Q: The target is an EthD family reductase from Sphingomonas: MYILTITFANSTGATFDFDYFRNDHLPKIGRAFGPYGLGYASVLRGEEGVDGKAPPYFATVILSFREESGARDALASGDGQALLDDMAAFTNTKPVLQFNTPVA

The starting binder is a nanobody, numbered sequentially along its chain: QVQLQESGGGLVQAGGSLRLSCAASGSIDSSHVVGWYRQAPGKQREFVAISWALNPDYAGSVKGRFTISRDNAKNTVYLQMNSLEPEDTAVYYCNVYDRGGDYWGQGTQVTVSA

Modelled complex:
């Protein structure tokens, strides 16, 4: 199992269009990554920090692939690269993308 | 080449329900991304529902009312539509996507009367 995380930081001056993200971007994630052995996904909207302040992240996307090659090939694909280009349509921030493996 | 055929559309009164089916000519498995889109007269085709990985996702306007599902053994995708509103009137299209292509059905008309 190989996990891709994508985080969208809520920094000063950052904007995030949740309507576009949910209605236009998420289907593109499914199409770009689904065919590469995506096992499950969680898409999280930041509500607030546990300190009661504004959430540190607008959104967190967690994509679990069956194999490392699936995750890497998905990102390297033309559809995967187009997905990254589409992010400018809903946020002025640069997301952080990271590969992970389960600890437990 | 995957061929898709939608069925189950029709005329229904507001508050009613319909179940759309989409039969695929080839095998559908977890490597396929399946979805439903709709197009109302004079409007662009819009996203309705997608089934990718274990998490279905929905357009905000249909969340809680519509449910996408699939039966890979029957090569069939479903859209259960509950609490229908006149604004749901459109041609509904089934979509299957994989590494090899983007496949669309011919569409099925759904008309919701007030």
């Amino acid at each position: 199992m190989y996990i891709l995380t994508i985080t969208f930081a809520n920094s000063t001056g950052a904007t995030f269009d949740f309507d576009y993200f949910r209605n236009d971007h998420l289907p593109k994630i499914g199409r770009a990554f689904g065919p590469y052995g995506l096992g499950y996904a969680s898409v999280l909207r930041g509500e607030e920090g546990v300190d009661g302040k504004a959430p540190p992240y607008f959104a967190t996307v967690i994509l679990s692939f069956r194999e490392e090659s699936g995750a890497r090939d998905a990102l390297a694909s033309g559809d995967g690269q187009a997905l990254l280009d589409d992010m400018a349509a809903f946020t002025n921030t640069k997301p952080v993308l990271q590969f992970n493996t389960p600890v437990a | 080449q995957v061929q898709l055929q939608e069925s189950g559309g029709g005329l229904v009164q507001a508050g009613g329900s319909l179940r759309l089916s989409c039969a695929a000519s080839g095998s559908i498995d977890s490597s396929h991304v399946v979805g439903w889109y709709r197009q109302a007269p004079g409007k662009q085709r819009e996203f309705v529902a997608i089934s990718w990985a274990l998490n279905p996702d929905y357009a905000g306007s249909v969340k809680g009312r519509f449910t996408i599902s699939r039966d890979n053994a029957k090569n069939t995708v479903y859209l259960q539509m509950n609490s229908l509103e006149p604004e749901d009137t459109a041609v509904y299209y089934c979509n299957v996507y994989d590494r090899g292509g983007d496949y669309w059905g011919q569409g099925t008309q759904v008309t919701v009367s007030a």

A: Every structure, gain, loss and neutral effect here is a computational estimate, not a measurement.

Q: Quick sanity check on the binder edits p.Leu54Ala and p.Arg99Leu together: gain, loss, or wash?

A: A predicted loss, so the starting nanobody remains the working design. Its Leu54, in CDR2, rests against target Gly39 and Tyr40. Its Arg99, in CDR3, hydrogen-bonds to the backbone of target Pro35 and touches Tyr36. Alanine offers less surface, and leucine's side chain cannot hydrogen-bond, but the mutant has no reliable pose and neither edit can be singled out.

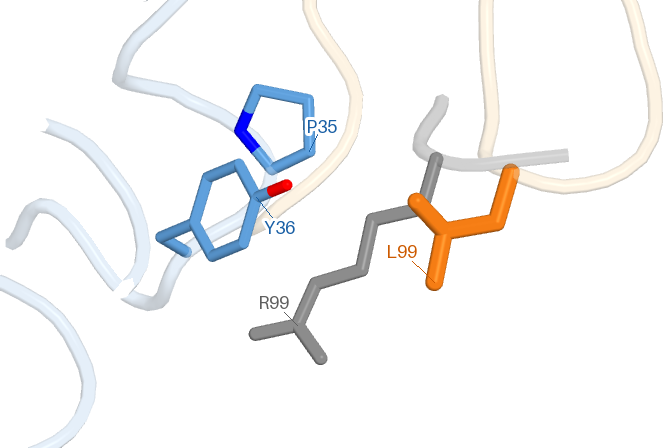
p.Arg99Leu overlaid on the earlier pose near target Pro35 and Tyr36, with the old side chain gray, the new one orange and target residues blue. Here and below, any dashes link polar atoms that lie close in one sampled model; some don't hold up in repeat predictions, and the text doesn't count them.

Q: How would you characterise the outcome of p.Asn95Gly?

A: Impaired binding is predicted. Binder Asn95, in CDR3, only grazes target Arg31, so its contacts explain little. Glycine might loosen the base of the loop, though the mutant cannot be placed with confidence.

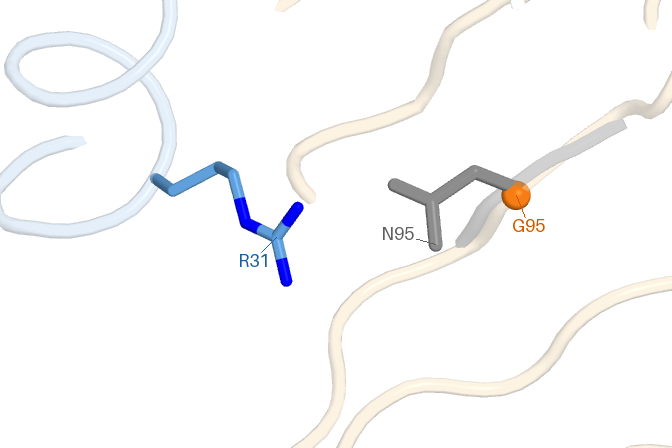
p.Asn95Gly overlaid on the earlier pose, with target Arg31.

Q: Is binding lost with p.Tyr97Met?

A: Yes, predicted binding declines. Binder Tyr97, in CDR3, lies against target Arg31 and Pro35 and hydrogen-bonds to target Asp79. Methionine has neither the ring nor the hydroxyl, but without a dependable pose it is unclear which matters.

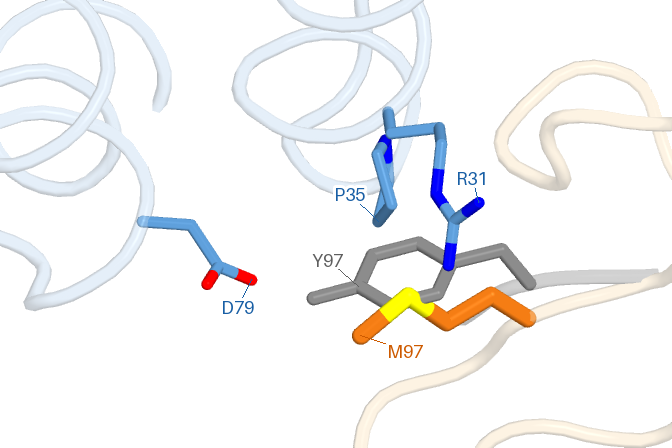
p.Tyr97Met overlaid on the earlier pose, with target Arg31, Pro35 and Asp79.

Q: Would a mutant with p.Tyr97Arg and p.Asp98Ser bind less well than the working design?

A: No, it is predicted to bind better, and both edits are kept. Binder Arg97 forms a salt bridge with target Asp79, despite lying against the similarly charged target Arg31. Binder residue 98 only brushes target Pro35 before and after.

Elsewhere, binder Arg99 gains a salt bridge to target Asp73 and binder Trp52 reaches target Gly39 and Tyr40, while binder Val33 and Ile50 lose some packing. Neither edit can take the credit alone.

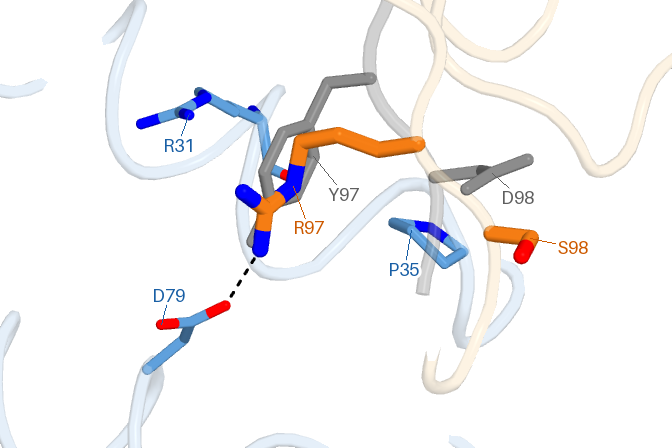
p.Tyr97Arg and p.Asp98Ser, with target Arg31, Pro35 and Asp79.

Q: In which direction do p.Ser31Trp and p.Arg97Tyr together push binding?

A: Sharply downward, in the prediction. Binder Ser31, in CDR1, lightly touches target Gly34 and Pro35, and tryptophan may be too bulky there. Tyrosine also gives up the salt bridge to target Asp79. No trustworthy pose emerges, and the two effects cannot be separated.

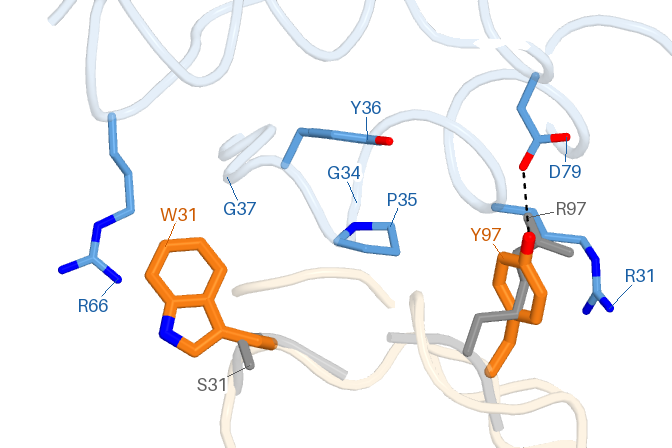
p.Arg97Tyr and p.Ser31Trp, with target residues including Arg31, Gly34, Pro35 and Asp79.

Q: Is p.Arg97Leu a gain, a loss, or a wash?

A: A large predicted loss. Leucine cannot pair with target Asp79 as arginine does, and the mutant has no convincing placement. This particular working design may depend on a polar link there.

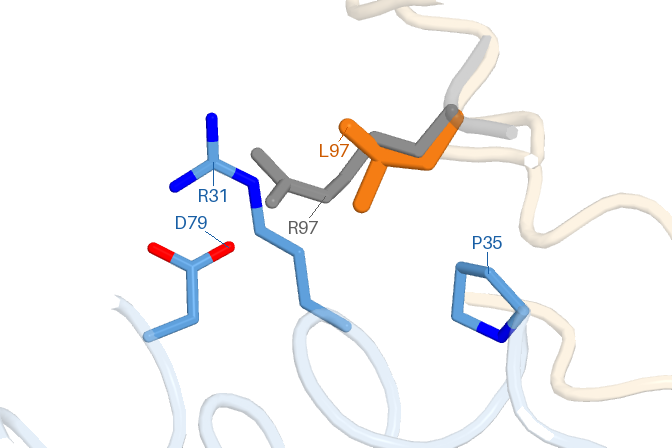
p.Arg97Leu overlaid on the earlier pose, with target Arg31, Pro35 and Asp79.

Q: Characterise the outcome of p.Asn95Tyr with p.Asp102Val.

A: Modelled binding is badly impaired. Binder Asp102, in CDR3, forms a salt bridge with target Arg31, which binder Asn95 skims. Valine removes the charge and tyrosine adds bulk nearby. Either could be responsible, and the mutant's contacts are uncertain.

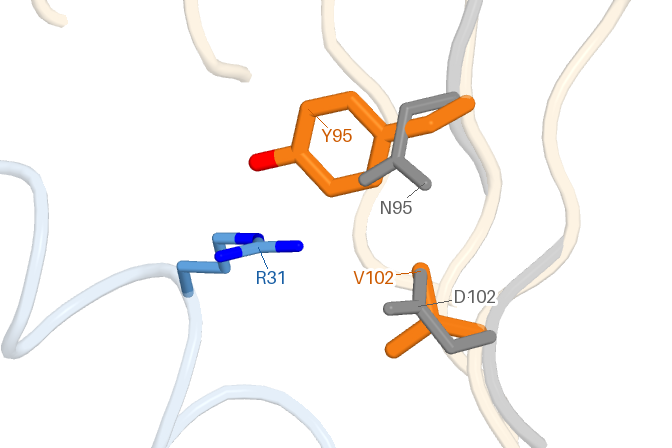
p.Asn95Tyr and p.Asp102Val overlaid on the earlier pose, with target Arg31.

Q: Is binding lost with p.Ser31Ile plus p.Arg97Tyr?

A: Yes, predicted binding falls steeply. Again a larger, nonpolar side chain replaces the binder's serine near target Gly34 and Pro35, while the charge facing target Asp79 disappears. With paired edits and no reliable pose, this is no verdict on tyrosine itself.

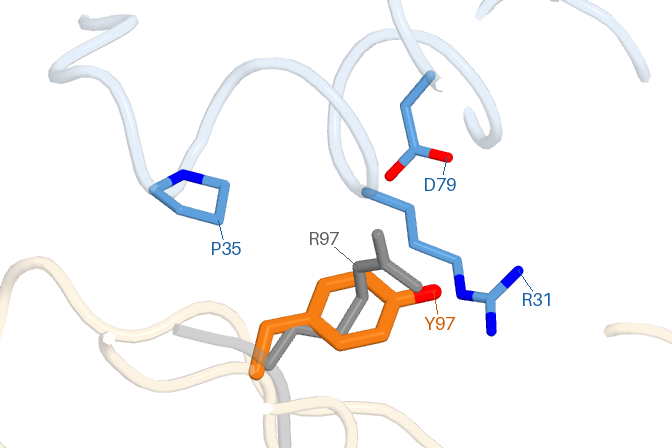
p.Arg97Tyr overlaid on the earlier pose, with target Arg31, Pro35 and Asp79.

Q: Would the p.Arg97His mutant bind less well than the working design?

A: No, it is expected to bind about as well, and the working design keeps Arg97. Histidine still leans on target Arg31 and replaces the salt bridge to target Asp79 with a hydrogen bond. That suggests a full positive charge is not essential here.

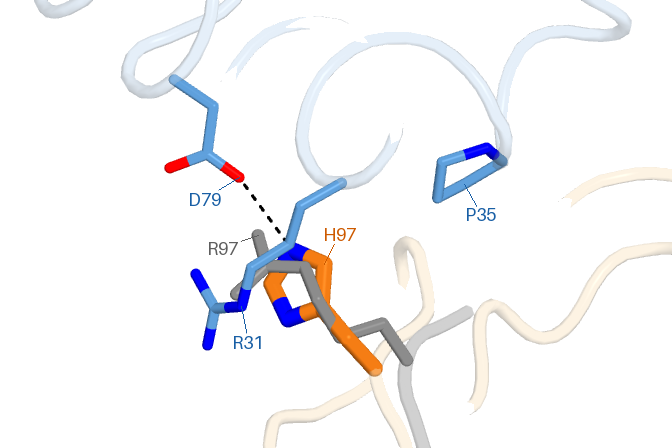
p.Arg97His, with target Arg31, Pro35 and Asp79.

Q: In which direction does p.Asp57Phe push binding?

A: Upward, by the prediction, and the edit joins the working design. Binder Asp57, in CDR2, has a salt bridge with target Arg22. Phenylalanine instead settles against Arg22, Leu26 and Pro27 on the target's helical surface. Covering this largely nonpolar patch seems worth more than the ion pair. Binder Trp52 also gains a hydrogen bond to the backbone of target Gly39, though some nearby packing is lost.

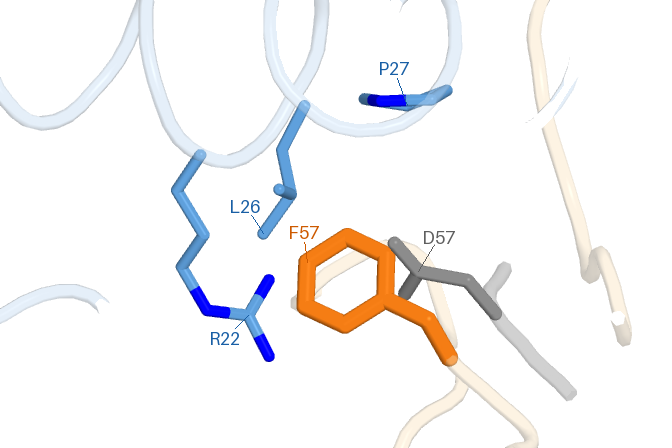
p.Asp57Phe, with target Arg22, Leu26 and Pro27.

Q: Quick check on p.Asp102Leu: gain, loss, or wash?

A: A computed loss. The salt bridge to target Arg31 gives way to a glancing contact. The hydrogen bonds that binder Asn95 and Arg97 now make to that arginine also go. Binder Tyr37 picks up a hydrogen bond to it, apparently too little to compensate.

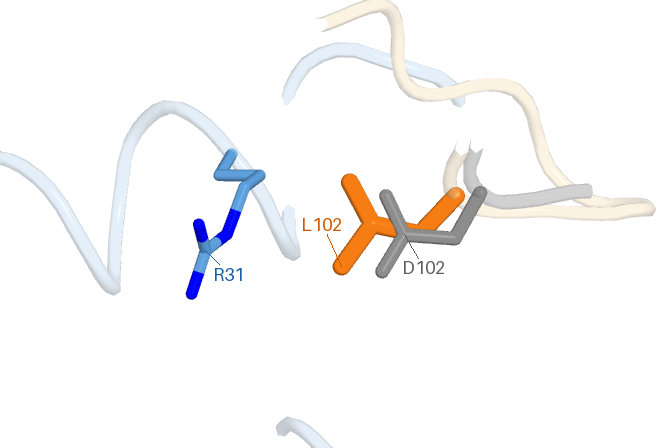
p.Asp102Leu, with target Arg31.

Q: How would you characterise p.Arg97Phe?

A: Predicted binding is severely impaired. Binder Arg97 bridges to target Asp79 and hydrogen-bonds to the backbone of target Arg31. A phenyl ring can do neither, but the mutant has no credible pose to show whether polarity or shape is the cause.

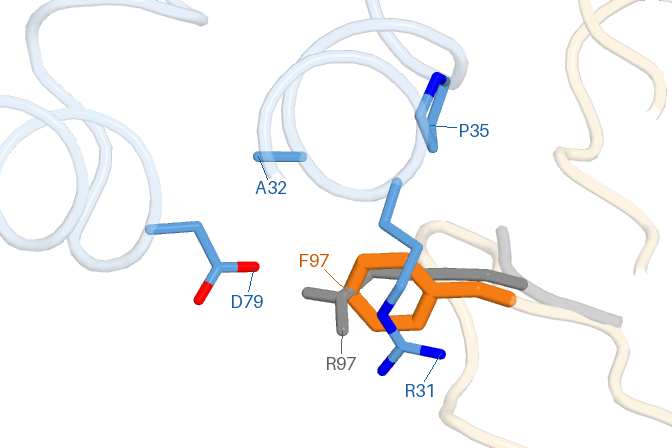
p.Arg97Phe overlaid on the earlier pose, with target Arg31, Ala32, Pro35 and Asp79.

Q: Is binding lost with p.Ser98Gln and p.Arg99Gln?

A: Yes, modelled binding declines greatly. Binder residue 98 still just grazes target Pro35. Binder Gln99 keeps arginine's contact with target Tyr36 but loses Pro35, and binder Trp52 loses its hydrogen bond to target Gly39. The interface may shift beyond the edited loop, though neither edit is isolated.

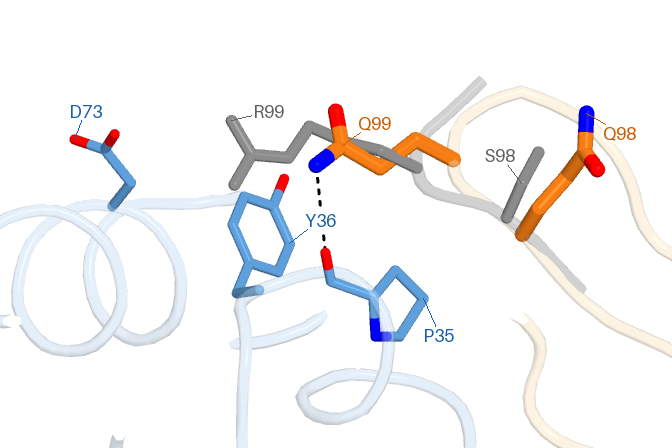
p.Arg99Gln and p.Ser98Gln, with target Pro35, Tyr36 and Asp73.

Q: Would the p.Asp102Gln mutant bind less well?

A: Yes, far less well, according to the prediction. Glutamine hardly contacts target Arg31, and both the salt bridge and the hydrogen bonds from binder Asn95 and Arg97 disappear. Since polar and nonpolar replacements both fall short, the negative charge probably matters.

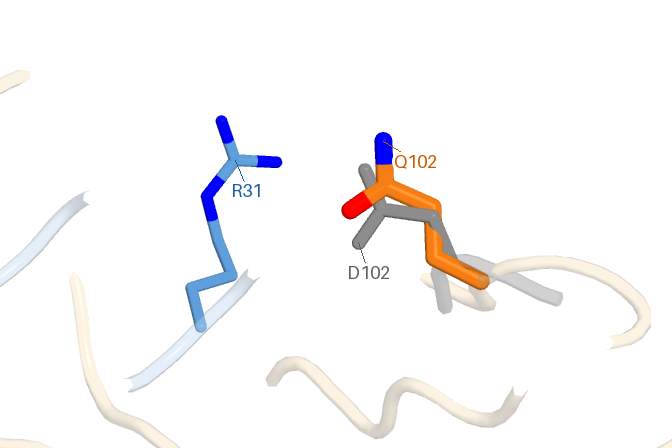
p.Asp102Gln, with target Arg31.

Q: In which direction does p.Arg97Leu push binding in the current working design?

A: Upward in this prediction, so it is kept. Leucine gives up the polar links to target Asp79 and Arg31 but fits against Arg31 and Pro35, with no positive charge to repel the arginine. Binder Asn55 also gains a hydrogen bond to the backbone of target Ala41.

The only difference from the earlier leucine mutant is binder Phe57. Its packing may secure the interface enough to make the salt bridge dispensable.

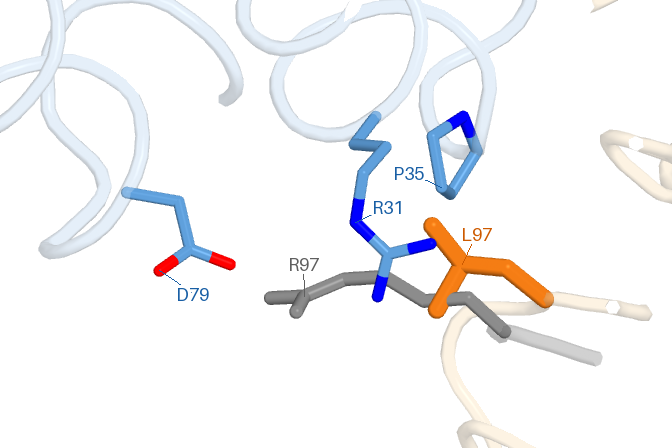
p.Arg97Leu, with target Arg31, Pro35 and Asp79.

Q: And p.Leu97Tyr: gain, loss, or wash?

A: A predicted gain, which returns the original tyrosine to the working design. It keeps the packing against target Arg31 and Pro35 and adds a hydrogen bond to target Asp79, while binder Ile50 gains contact with target Arg31. Tyrosine seems to supply both packing and a polar link without charge repulsion.

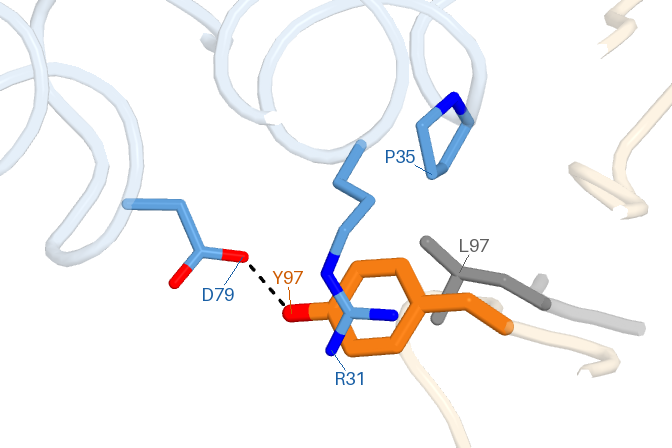
p.Leu97Tyr, with target Arg31, Pro35 and Asp79.

Q: Characterise the outcome of p.Asn55Pro.

A: Much weaker binding is predicted. Binder Asn55, in CDR2, now hydrogen-bonds to the backbone of Gly39 in a target strand. Proline touches target Tyr40 but cannot donate a hydrogen bond. Binder Trp52 also loses its bond to target Gly39 and its contact with Ala41, so the rigid ring may distort the loop.

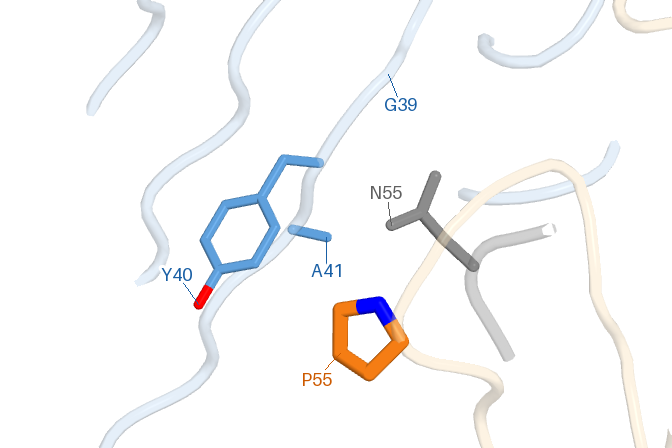
p.Asn55Pro, with target Gly39, Tyr40 and Ala41.

Q: Is binding lost with p.Tyr97Asp?

A: Yes, computed binding drops sharply. Aspartate gains a salt bridge with target Arg31 but gives up tyrosine's packing and its hydrogen bond to target Asp79. It is probably too short to cover this patch, and its charge may sit poorly near that target aspartate.

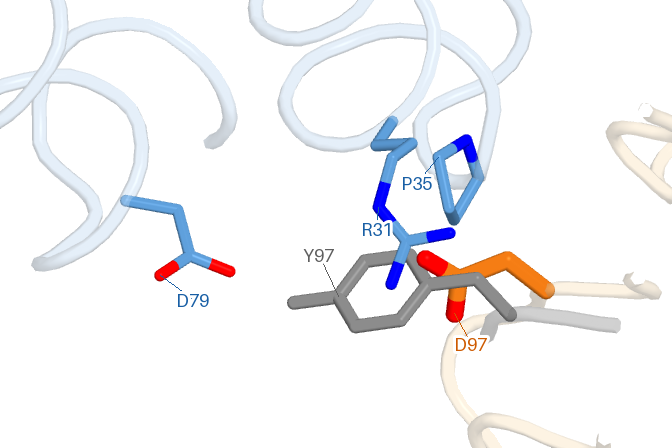
p.Tyr97Asp, with target Arg31, Pro35 and Asp79.

Q: Would the p.Tyr97Lys mutant bind less well than the working design?

A: Yes, it is predicted to bind less well, so tyrosine stays. Lysine lies along target Arg31 and forms a salt bridge with Asp79, but loses contact with Pro35. The ion pair apparently does not make up for the ring's broader fit.

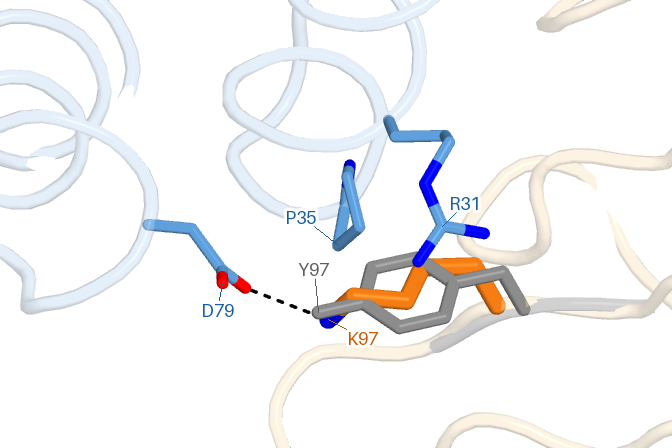
p.Tyr97Lys, with target Arg31, Pro35 and Asp79.

Q: Which design comes out best overall?

A: The one carrying p.Asp57Phe and p.Asp98Ser, with binder Tyr97 restored. It is predicted to bind far better than the start, and its interface is modelled with confidence. Its sequence is: QVQLQESGGGLVQAGGSLRLSCAASGSIDSSHVVGWYRQAPGKQREFVAISWALNPFYAGSVKGRFTISRDNAKNTVYLQMNSLEPEDTAVYYCNVYSRGGDYWGQGTQVTVSA

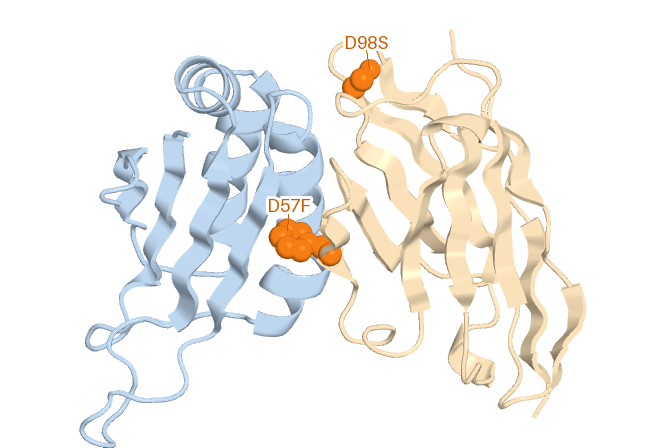
The whole final complex, with the target pale blue, the binder pale orange and the side chains that differ from the start as orange spheres.

Q: What does this target want from a binder?

A: In CDR2, the predictions favor a hydrophobic ring over an acid at position 57, where phenylalanine ends up against target Leu26, Ile29, Ala41 and Val43. They also favor keeping binder Trp52 and Asn55, which hydrogen-bond to the backbone of target Gly39. Binder Val33, Phe47 and Ile50 cover the helical surface, though no edit tests them.

In CDR3, they favor a negative charge at 102 and asparagine at 95, both engaging target Arg31. With binder Phe57 present, position 97 does best as tyrosine, spanning target Arg31, Pro35 and Asp79. Binder Ser98 and Arg99 seem worth keeping, though that evidence comes only from paired edits.

The predictions argue against proline at binder position 55, glycine at 95, neutral residues at 102, and aspartate or phenylalanine at 97. Methionine and lysine there also trail tyrosine, and bulk at binder position 31 is suspect but never isolated. A new salt bridge need not repay lost packing, and the same edit can have opposite predicted effects once another part of the interface changes.